Side-chain preferences of a nanobody against Vibrio atlanticus SprT

This site on protein SprT from Vibrio atlanticus presents a mixed chemical problem: strand backbone available for hydrogen bonding lies among tyrosine rings, polar groups and positively charged side chains, and a binder must accommodate them all within a small area. Binding was never measured, and all structures and outcomes described here are computed predictions.

Target sequence: MSYTPQQHRVNKKLGECLAIANQHFSREFPCPTVTYKLRGKAAGKAYLQLNEIKLNQVLFSENEDAFINEVVPHELAHLITHQVFGRVRPHGNEWKYVMEKVFNVPARTTHSLEITSVQGKTFEYRCDCTTYPLSIRRHNKVIRNQSTYRCQQCQQTLAFTGLQLS

Starting nanobody sequence: EVQLVESGGGLVQPGGSLRLSCAASGFTISGYPMSWVRQAPGKGLEWIGRIELGPIIEYNPSLESLVTISRDNSKNTLYLQMNSLRAEDTATYYCARQSLRNLNAPGPDGLDVWGQGTTVTVSS

In silico complex, binder last:
Amino acid sequence: MSYTPQQHRVNKKLGECLAIANQHFSREFPCPTVTYKLRGKAAGKAYLQLNEIKLNQVLFSENEDAFINEVVPHELAHLITHQVFGRVRPHGNEWKYVMEKVFNVPARTTHSLEITSVQGKTFEYRCDCTTYPLSIRRHNKVIRNQSTYRCQQCQQTLAFTGLQLS
Amino acid sequence: EVQLVESGGGLVQPGGSLRLSCAASGFTISGYPMSWVRQAPGKGLEWIGRIELGPIIEYNPSLESLVTISRDNSKNTLYLQMNSLRAEDTATYYCARQSLRNLNAPGPDGLDVWGQGTTVTVSS
């Protein structure tokens, strides 16, 4: 089955968000099924038991960038939240944690039609075994000597490589 | 009932090592950032570090060389390994859970569930 150019953008964004979640939680989350048959006024919907995201094709075709930047991470965050925290409020503190701390996306319960191009900045840090993307908030704590971070696996203090990744 | 219970405190000689445990019940520690905090006699709270949900651990820079925080999700238990202990490390050591309502709270702020504490005495 071939994907449209718009659907390829969804698959790419989904893969990027999954990679971020996998790194953050030190586990491999299953790739969800994505379908485009959601009707009505809702932009997307997450089906927790099926590991499925349904997107509204009409709204997607009219609001492509908002879907990629906001709707896809919003719905994926529901799936990740379920798999990490179990049964919780759909837009509670756990979902907000995934949106803000993991995906670096503002945790809004309504979808925006406005294109927001500002992505959360991340900075490359390294230990002896690997590299990690740290958020601007964590990076600033290191620069201001308010915190240090260690790799849990090798126990080495993370050092900024000088590279901004996003 | 959400509960945290620390253990492993006691008397240790200067230069010694000690591992503290924090057993959690009523919630799963892998779902929350977790902290260690200490309070020396007559002093205020001093945040030691926080293990977040991902593969990195945040430390108070002044204490980083002394401690290692880890957890065992299968035992629902948080650990604090302390090495090269000094008399000034004498304190009551607490584990605590980060409230998800205060995602950006610094250091010891935003901790909503606390254990009773376990006392470590470093003395010759």
């Amino acid at each position: 089955m071939s994907y449209t150019p718009q659907q390829h953008r969804v698959n790419k964004k989904l893969g990027e968000c999954l990679a971020i979640a996998n790194q953050h939680f030190s586990r491999e989350f299953p790739c969800p099924t994505v379908t485009y048959k959601l009707r009505g006024k809702a932009a997307g919907k997450a089906y927790l038991q099926l590991n499925e995201i349904k997107l509204n094709q009409v709204l997607f075709s009219e609001n492509e960038d908002a879907f990629i930047n906001e709707v896809v991470p919003h719905e994926l965050a529901h799936l990740i939240t379920h798999q990490v925290f179990g049964r919780v409020r759909p837009h509670g503190n756990e979902w907000k944690y995934v949106m803000e701390k993991v995906f670096n996306v503002p945790a809004r319960t309504t979808h925006s039609l406005e294109i927001t191009s500002v992505q959360g900045k991340t900075f490359e840090y390294r230990c002896d075994c690997t590299t990690y993307p740290l958020s601007i908030r964590r990076h600033n704590k290191v620069i201001r000597n308010q915190s240090t971070y260690r790799c849990q696996q090798c126990q080495q203090t993370l050092a900024f490589t000088g590279l901004q990744l996003s | 009932e959400v509960q945290l219970v620390e253990s492993g405190g006691g008397l240790v000689q200067p230069g010694g090592s000690l591992r503290l445990s924090c057993a959690a019940s009523g919630f799963t520690i892998s779902g929350y950032p977790m902290s260690w905090v200490r309070q020396a006699p007559g002093k205020g709270l001093e945040w030691i570090g926080r293990i977040e949900l991902g593969p990195i651990i945040e430390y108070n820079p002044s204490l980083e060389s002394l401690v290692t925080i880890s957890r065992d999700n299968s035992k629902n238990t948080l650990y604090l390994q302390m090495n090269s202990l000094r008399a000034e490390d004498t304190a009551t050591y607490y584990c605590a859970r980060q409230s998800l309502r205060n995602l950006n709270a610094p250091g010891p702020d935003g901790l909503d569930v606390w254990g009773q504490g376990t006392t470590v005495t470093v003395s010759s």

Residues are numbered sequentially along each chain, without an antibody numbering scheme. Initially, binder CDR2 residues P55, I57 and Y59 paired their backbones with target Q152, R150 and T148, respectively, and binder E58 formed a salt bridge with target K141. Each variant was compared with its parent, the best design at that point.

The predicted affinity conferred by I57T exceeded that of the starting design. Isoleucine had rested against target Q152, whereas threonine hydrogen-bonded to it and kept the backbone pairing with target R150. A small hydroxyl-bearing side chain probably suited this polar neighbour, and the mutation was carried forward.

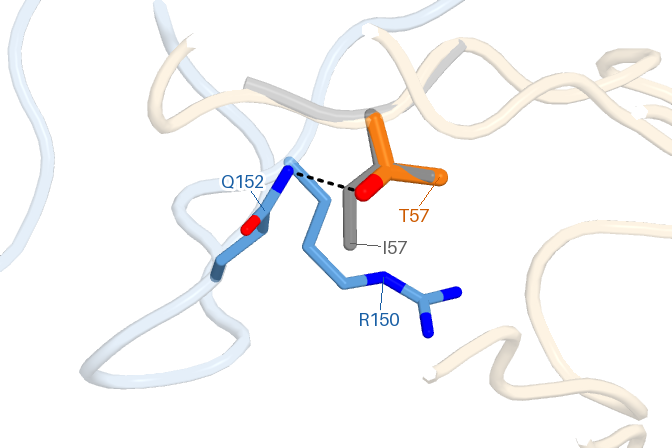
I57T beside target R150 and Q152, with the old side chain in gray, the new one in orange and target residues in blue. Dashes in these pictures mark polar contacts in a single prediction; the description keeps to bonds found in a majority of the models.

G31A+I56L+N104G was classified as affinity-enhancing in the prediction and became the parent. Leucine at binder position 56 kept contact with target Y132 and Y149 and exchanged target R138 for L158, plausibly a better hydrophobic fit. Binder A31 made no lasting contact, and G104 in CDR3 gave up hydrogen bonds to target E100 and R137. The binder also moved, and no single mutation could be credited.

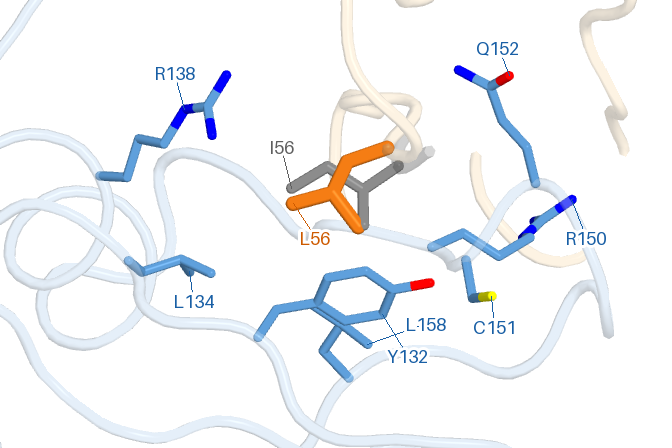
I56L among target Y132, R138 and L158, with the old binder overlaid on the new pose.

Swapped into the parent, A31L+I51V+L56Q+L100N severely impaired predicted binding. Binder L31 gained packing around target F85 and Y97, while V51 and N100 only grazed the target. Binder Q56 reached the backbone of target S26 but lost target Y132 and L158, suggesting that contacts elsewhere could not replace this hydrophobic patch.

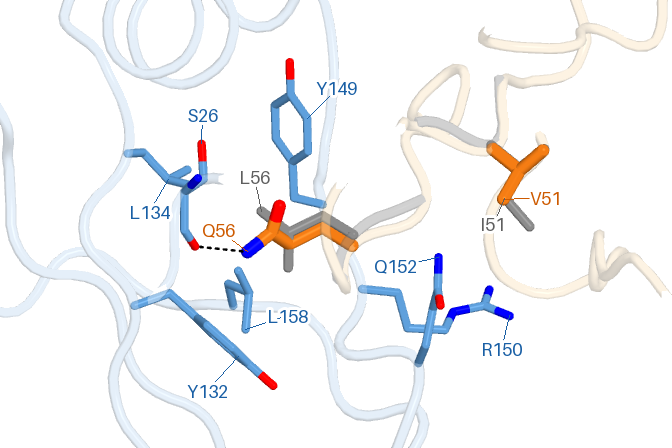
L56Q and I51V near target S26, Y132, Y149 and Q152, with the old binder overlaid.

The modelled affinity conferred by L53I+L56I+G104N trailed that of the parent. Binder I53 settled against target F25, F85 and Y97, and N104 hydrogen-bonded to target K101 and R137. Binder I56, however, no longer reached target L158, a loss that may have outweighed these additions.

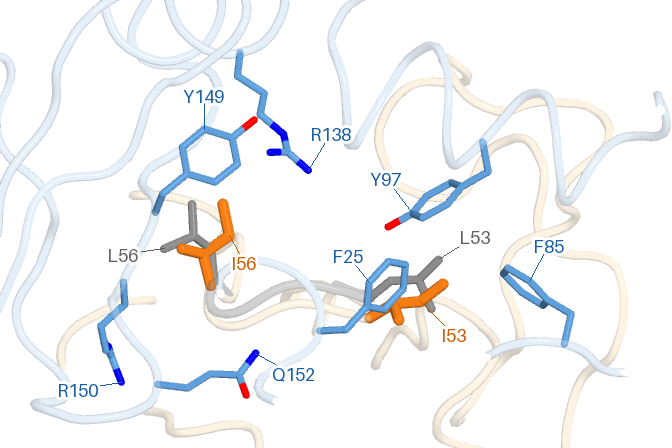
L56I and L53I with target F25, F85, Y97 and Y149, with the old binder overlaid.

I51H+T57L+L103F+G104E was predicted to be affinity-reducing. Binder H51 hydrogen-bonded to target Q152, F103 lay against target K96, Y97, E100 and K101, and E104 formed a salt bridge with target R137. Binder L57 placed a nonpolar group against target Q152, which lost its hydrogen bond to the backbone of binder L56. That disturbance may have contributed to the decline.

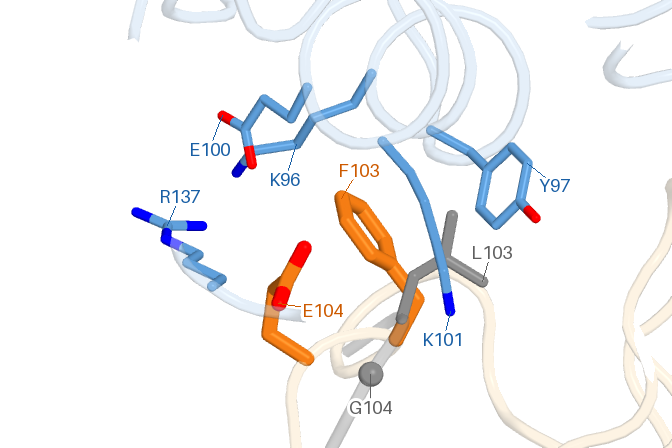
L103F and G104E near target Y97, K101 and R137, with the old binder overlaid.

Introduced into the parent, L56I+T57I+G104N greatly weakened computed binding. These reversions restored the starting sequence except for binder A31. Binder I56 traded target L158 for R138, I57 leaned on target Q152, and N104 again contacted target E100 and R137. Hydrogen bonds from the backbone of binder positions 54 and 56 to target Q152 disappeared, consistent with a less well seated CDR2.

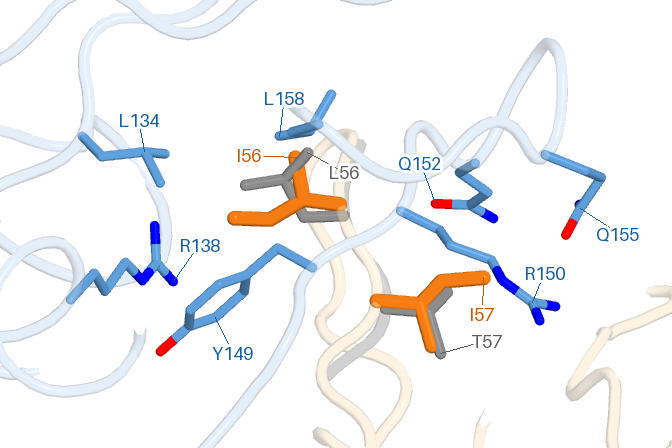
L56I and T57I beside target R138, Y149, Q152 and L158, with the old binder overlaid.

The predicted affinity of T57H+R101N+G104D fell far below that of the parent. Binder H57 hydrogen-bonded to target Q152, D104 formed salt bridges with target R137 and R138, and N101 brushed target K45. In the shifted complex, binder L56 lost target Y149, while binder I51 and G54 lost target Q152. The larger histidine may have displaced CDR2, although its effect was not isolated.

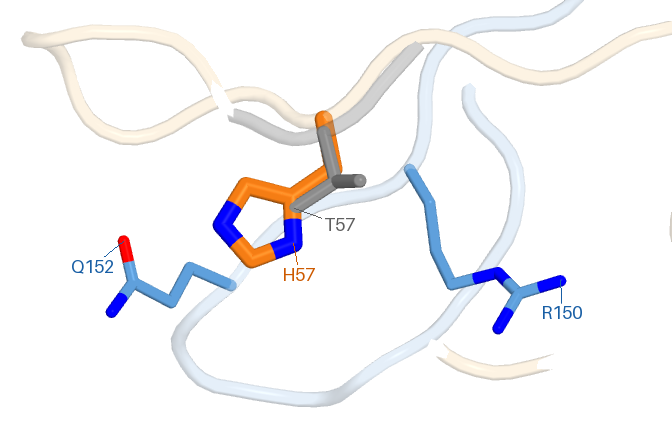
T57H beside target R150 and Q152, with the old binder overlaid.

L56I+R101A+G104Y fell into the affinity-reducing class as modelled. Binder Y104 hydrogen-bonded to target E100 and R137, and A101 scarcely met target N93. Here binder I56 retained target L158, so loss of that contact could not explain every setback involving this isoleucine. Binder E64 lost its salt bridge with target R150, but the cause of the decline remained unclear.

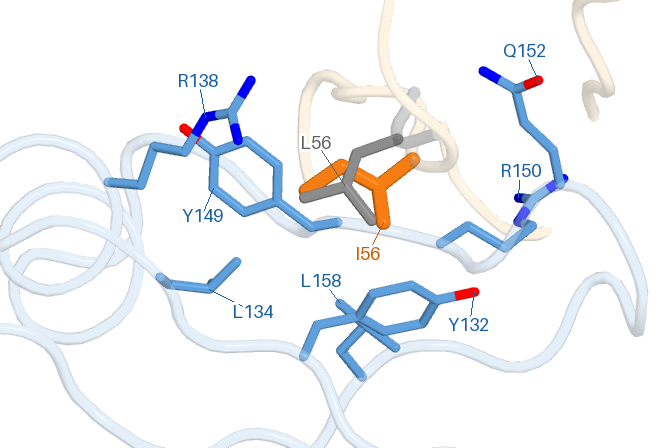
L56I among target Y132, R138, Y149 and L158, with the old binder overlaid.

Swapped into the parent, E52D+L53K+L103P+A105S boosted predicted binding, and all four mutations were retained. Binder D52 preserved the salt bridge with target R138 using a shorter side chain, while the other three positions had no persistent contact before or after. As the binder shifted, its I51 loosened from target Q152, and its T57 regained a hydrogen bond to that residue which the parent had lacked. An indirect effect on loop shape was possible, but the contacts explained little.

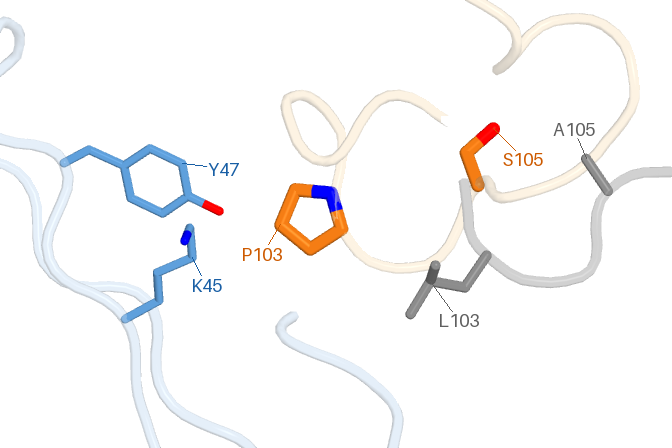
L103P and A105S with target K45 and Y47, with the old binder overlaid.

The computed affinity conferred by T57E roughly equalled that of the parent, so threonine stayed. Glutamate kept the backbone pairing and added a salt bridge with target R150, but packed against target Q152 instead of hydrogen-bonding to it. Binder L56 and Y59 also lost hydrogen bonds to target Q152 and R150, respectively. Gains and losses apparently cancelled.

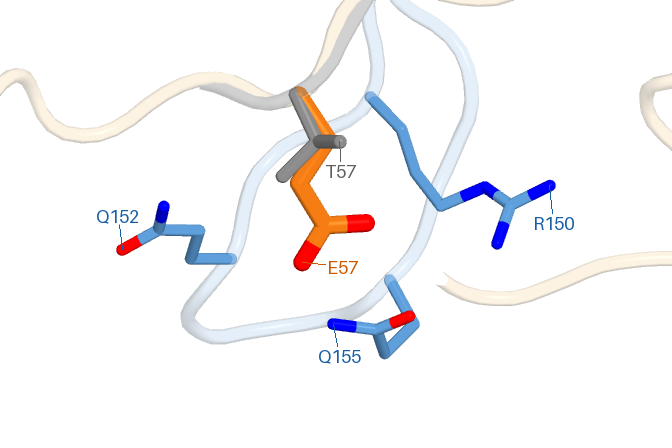
T57E near target R150, Q152 and Q155, with the old binder overlaid.

G104D was predicted to be slightly affinity-enhancing and was carried forward. Where glycine had made no stable contact, aspartate formed a salt bridge with target R138, packed against target R137 and made backbone-mediated hydrogen bonds with target R137 and K141. Negative charge plausibly complemented this basic helix. The earlier losses with an acid at binder position 104 may therefore have arisen from the accompanying mutations or the different parent.

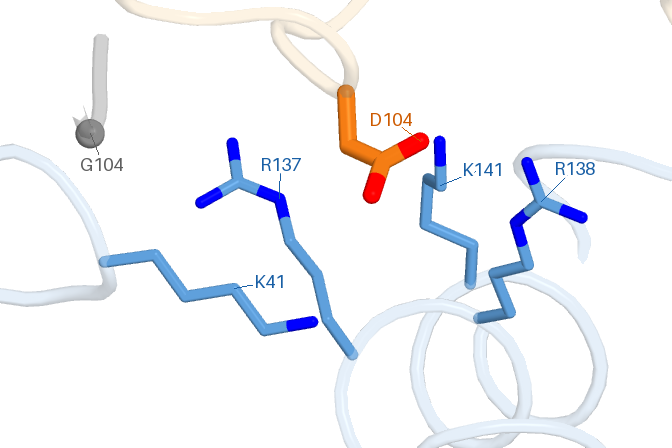
G104D with target K41, R137, R138 and K141.

Placed in the parent, N102M left modelled binding essentially unaltered and was not adopted. Methionine reached target M1 and T33, whereas asparagine had lacked a regular partner. The binder shifted and its T57 lost the hydrogen bond to target Q152, possibly offsetting the added contacts.

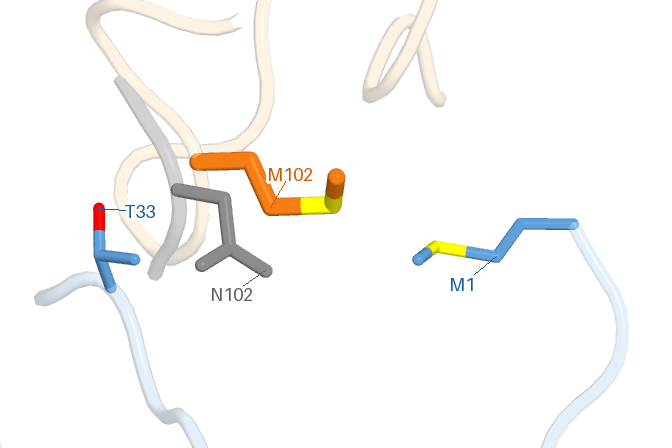
N102M beside target M1 and T33, with the old binder overlaid.

The expected affinity of L56F+E58L+Y59T trailed that of the parent by a wide margin. The variant could not be placed reliably on the target, so its contacts were unknown. In the parent, binder L56 had occupied the hydrophobic patch, E58 had engaged target K141, S147 and Y149, and Y59 had lain against target R150. Replacing them together probably disrupted the core of the interface.

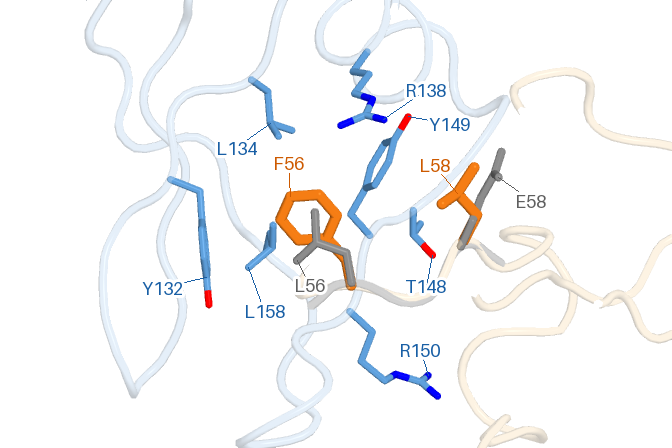
L56F and E58L with target Y132, Y149 and L158, with the old binder overlaid.

L56E was classified as strongly affinity-reducing in the prediction. Glutamate gained a salt bridge with target R138 and still touched target Y149, but abandoned target Y132 and L158. Binder T57 and Y59 also lost hydrogen bonds to target Q152 and R150, respectively. This single mutation suggested that nonpolar packing mattered more here than pairing with a nearby charge.

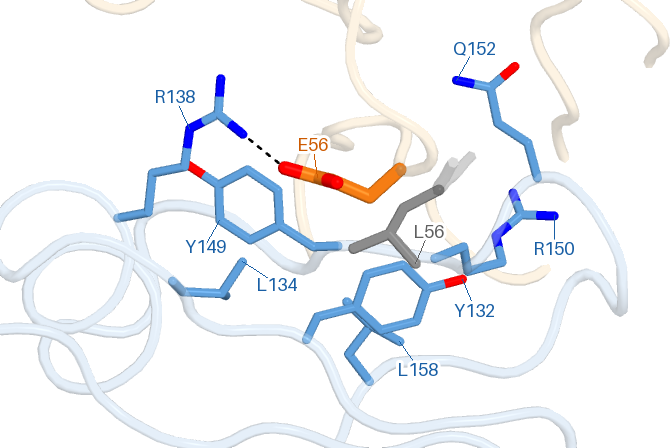
L56E among target Y132, R138, Y149 and L158.

Swapped into the parent, R101A did not appreciably alter predicted binding and was not kept. Neither arginine nor alanine engaged the target consistently. By inference, the earlier decline with L56I+R101A+G104Y more likely came from the other mutations.

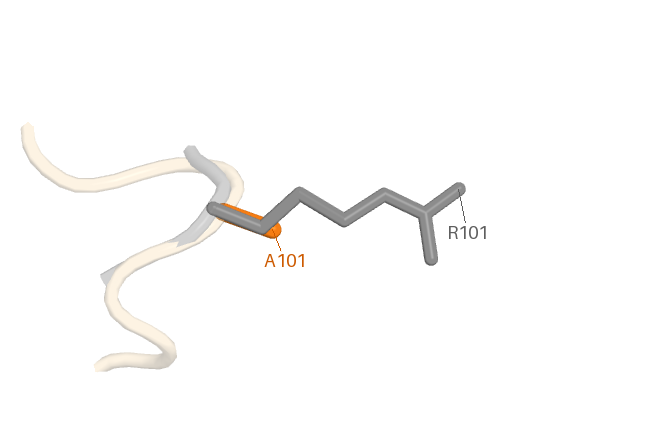
R101A with the old binder overlaid and no target residue close enough to be drawn.

The modelled affinity conferred by I51L+T57F+Y59W lay far below that of the parent. Binder position 51 remained marginal, and backbone pairing with target R150 and T148 survived. However, binder F57 lost the hydrogen bond to target Q152, W59 lost that to target R150, and E58 and E64 lost theirs to target Y149 and T148. The larger rings probably fitted this polar network poorly.

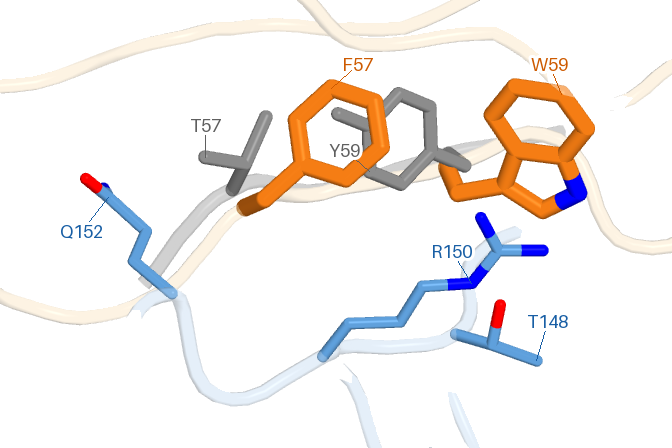
Y59W and T57F beside target T148, R150 and Q152.

P55Q was computed to be strongly affinity-reducing. Glutamine preserved the contacts with target Y132 and Q152 and added others around target Q57 and S61. The binder shifted, losing the bonds from its T57 to target Q152, its E64 to target T148 and its D104 to target R138. Proline restricts backbone rotation and may have held CDR2 in a favourable shape.

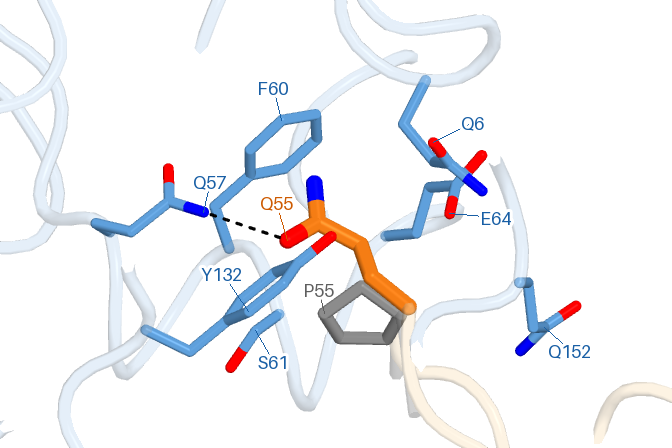
P55Q near target Q57, S61, Y132 and Q152, with the old binder overlaid.

Introduced into the parent, I51T+P55M+L56M+R101Q sharply impaired predicted binding. Both methionines retained their predecessors' contacts, with binder M56 adding target L134. Binder Q101 reached target L48, and T51 made no sustained contact. Hydrogen bonds from binder G54 to target Q152 and from binder E58 to target Y149 were lost. Greater flexibility may have been costly, although the contacts hardly accounted for so large an effect.

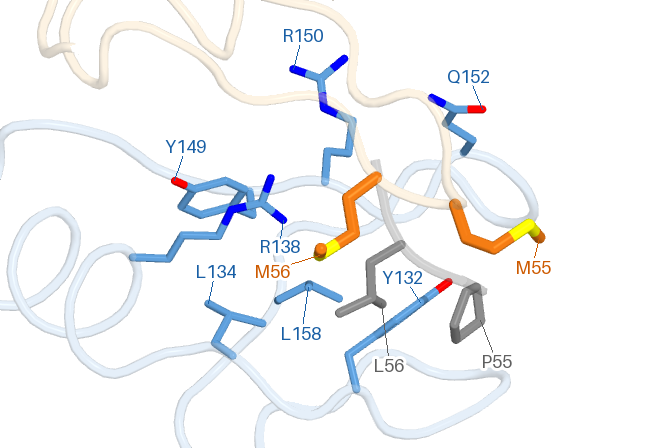
L56M and P55M among target Y132, L134, Y149 and L158.

The best design overall was the parent established by G104D. Relative to the start it carried G31A+E52D+L53K+I56L+I57T+L103P+N104D+A105S, and it had far better predicted binding and a confidently modelled interface.

Final nanobody sequence: EVQLVESGGGLVQPGGSLRLSCAASGFTISAYPMSWVRQAPGKGLEWIGRIDKGPLTEYNPSLESLVTISRDNSKNTLYLQMNSLRAEDTATYYCARQSLRNPDSPGPDGLDVWGQGTTVTVSS

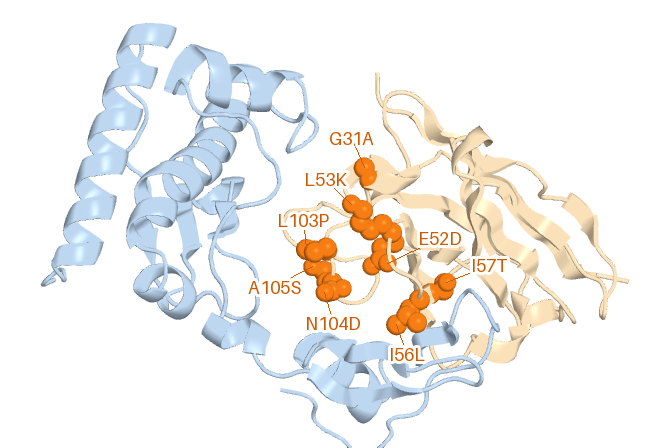
The final complex, with the target in pale blue, the binder in pale orange and side chains that differ from the start as orange spheres.

Taken together, the predictions favoured a binder whose CDR2 backbone paired with target T148, R150 and Q152. The preferred side chains along this binder segment were a rigid proline at 55, leucine at 56 against target Y132, Y149 and L158, and a small polar threonine at 57, where glutamate was also tolerated. Binder E58 and Y59 supplied an acid for target K141 and a hydrogen-bonding ring for target R150, although neither was varied alone. Binder framework residues P61, E64, V67 and T68 extended the interface. Aspartates at binder positions 52 and 104 complemented target R138, the latter with a slight predicted benefit.

The predictions disfavoured replacing binder P55, placing a polar or charged group at binder position 56, and combinations that put bulky rings at binder positions 56 or 57 or a larger one at 59. New contacts away from this core generally brought no predicted advantage when the packing and hydrogen bonds of CDR2 were disturbed.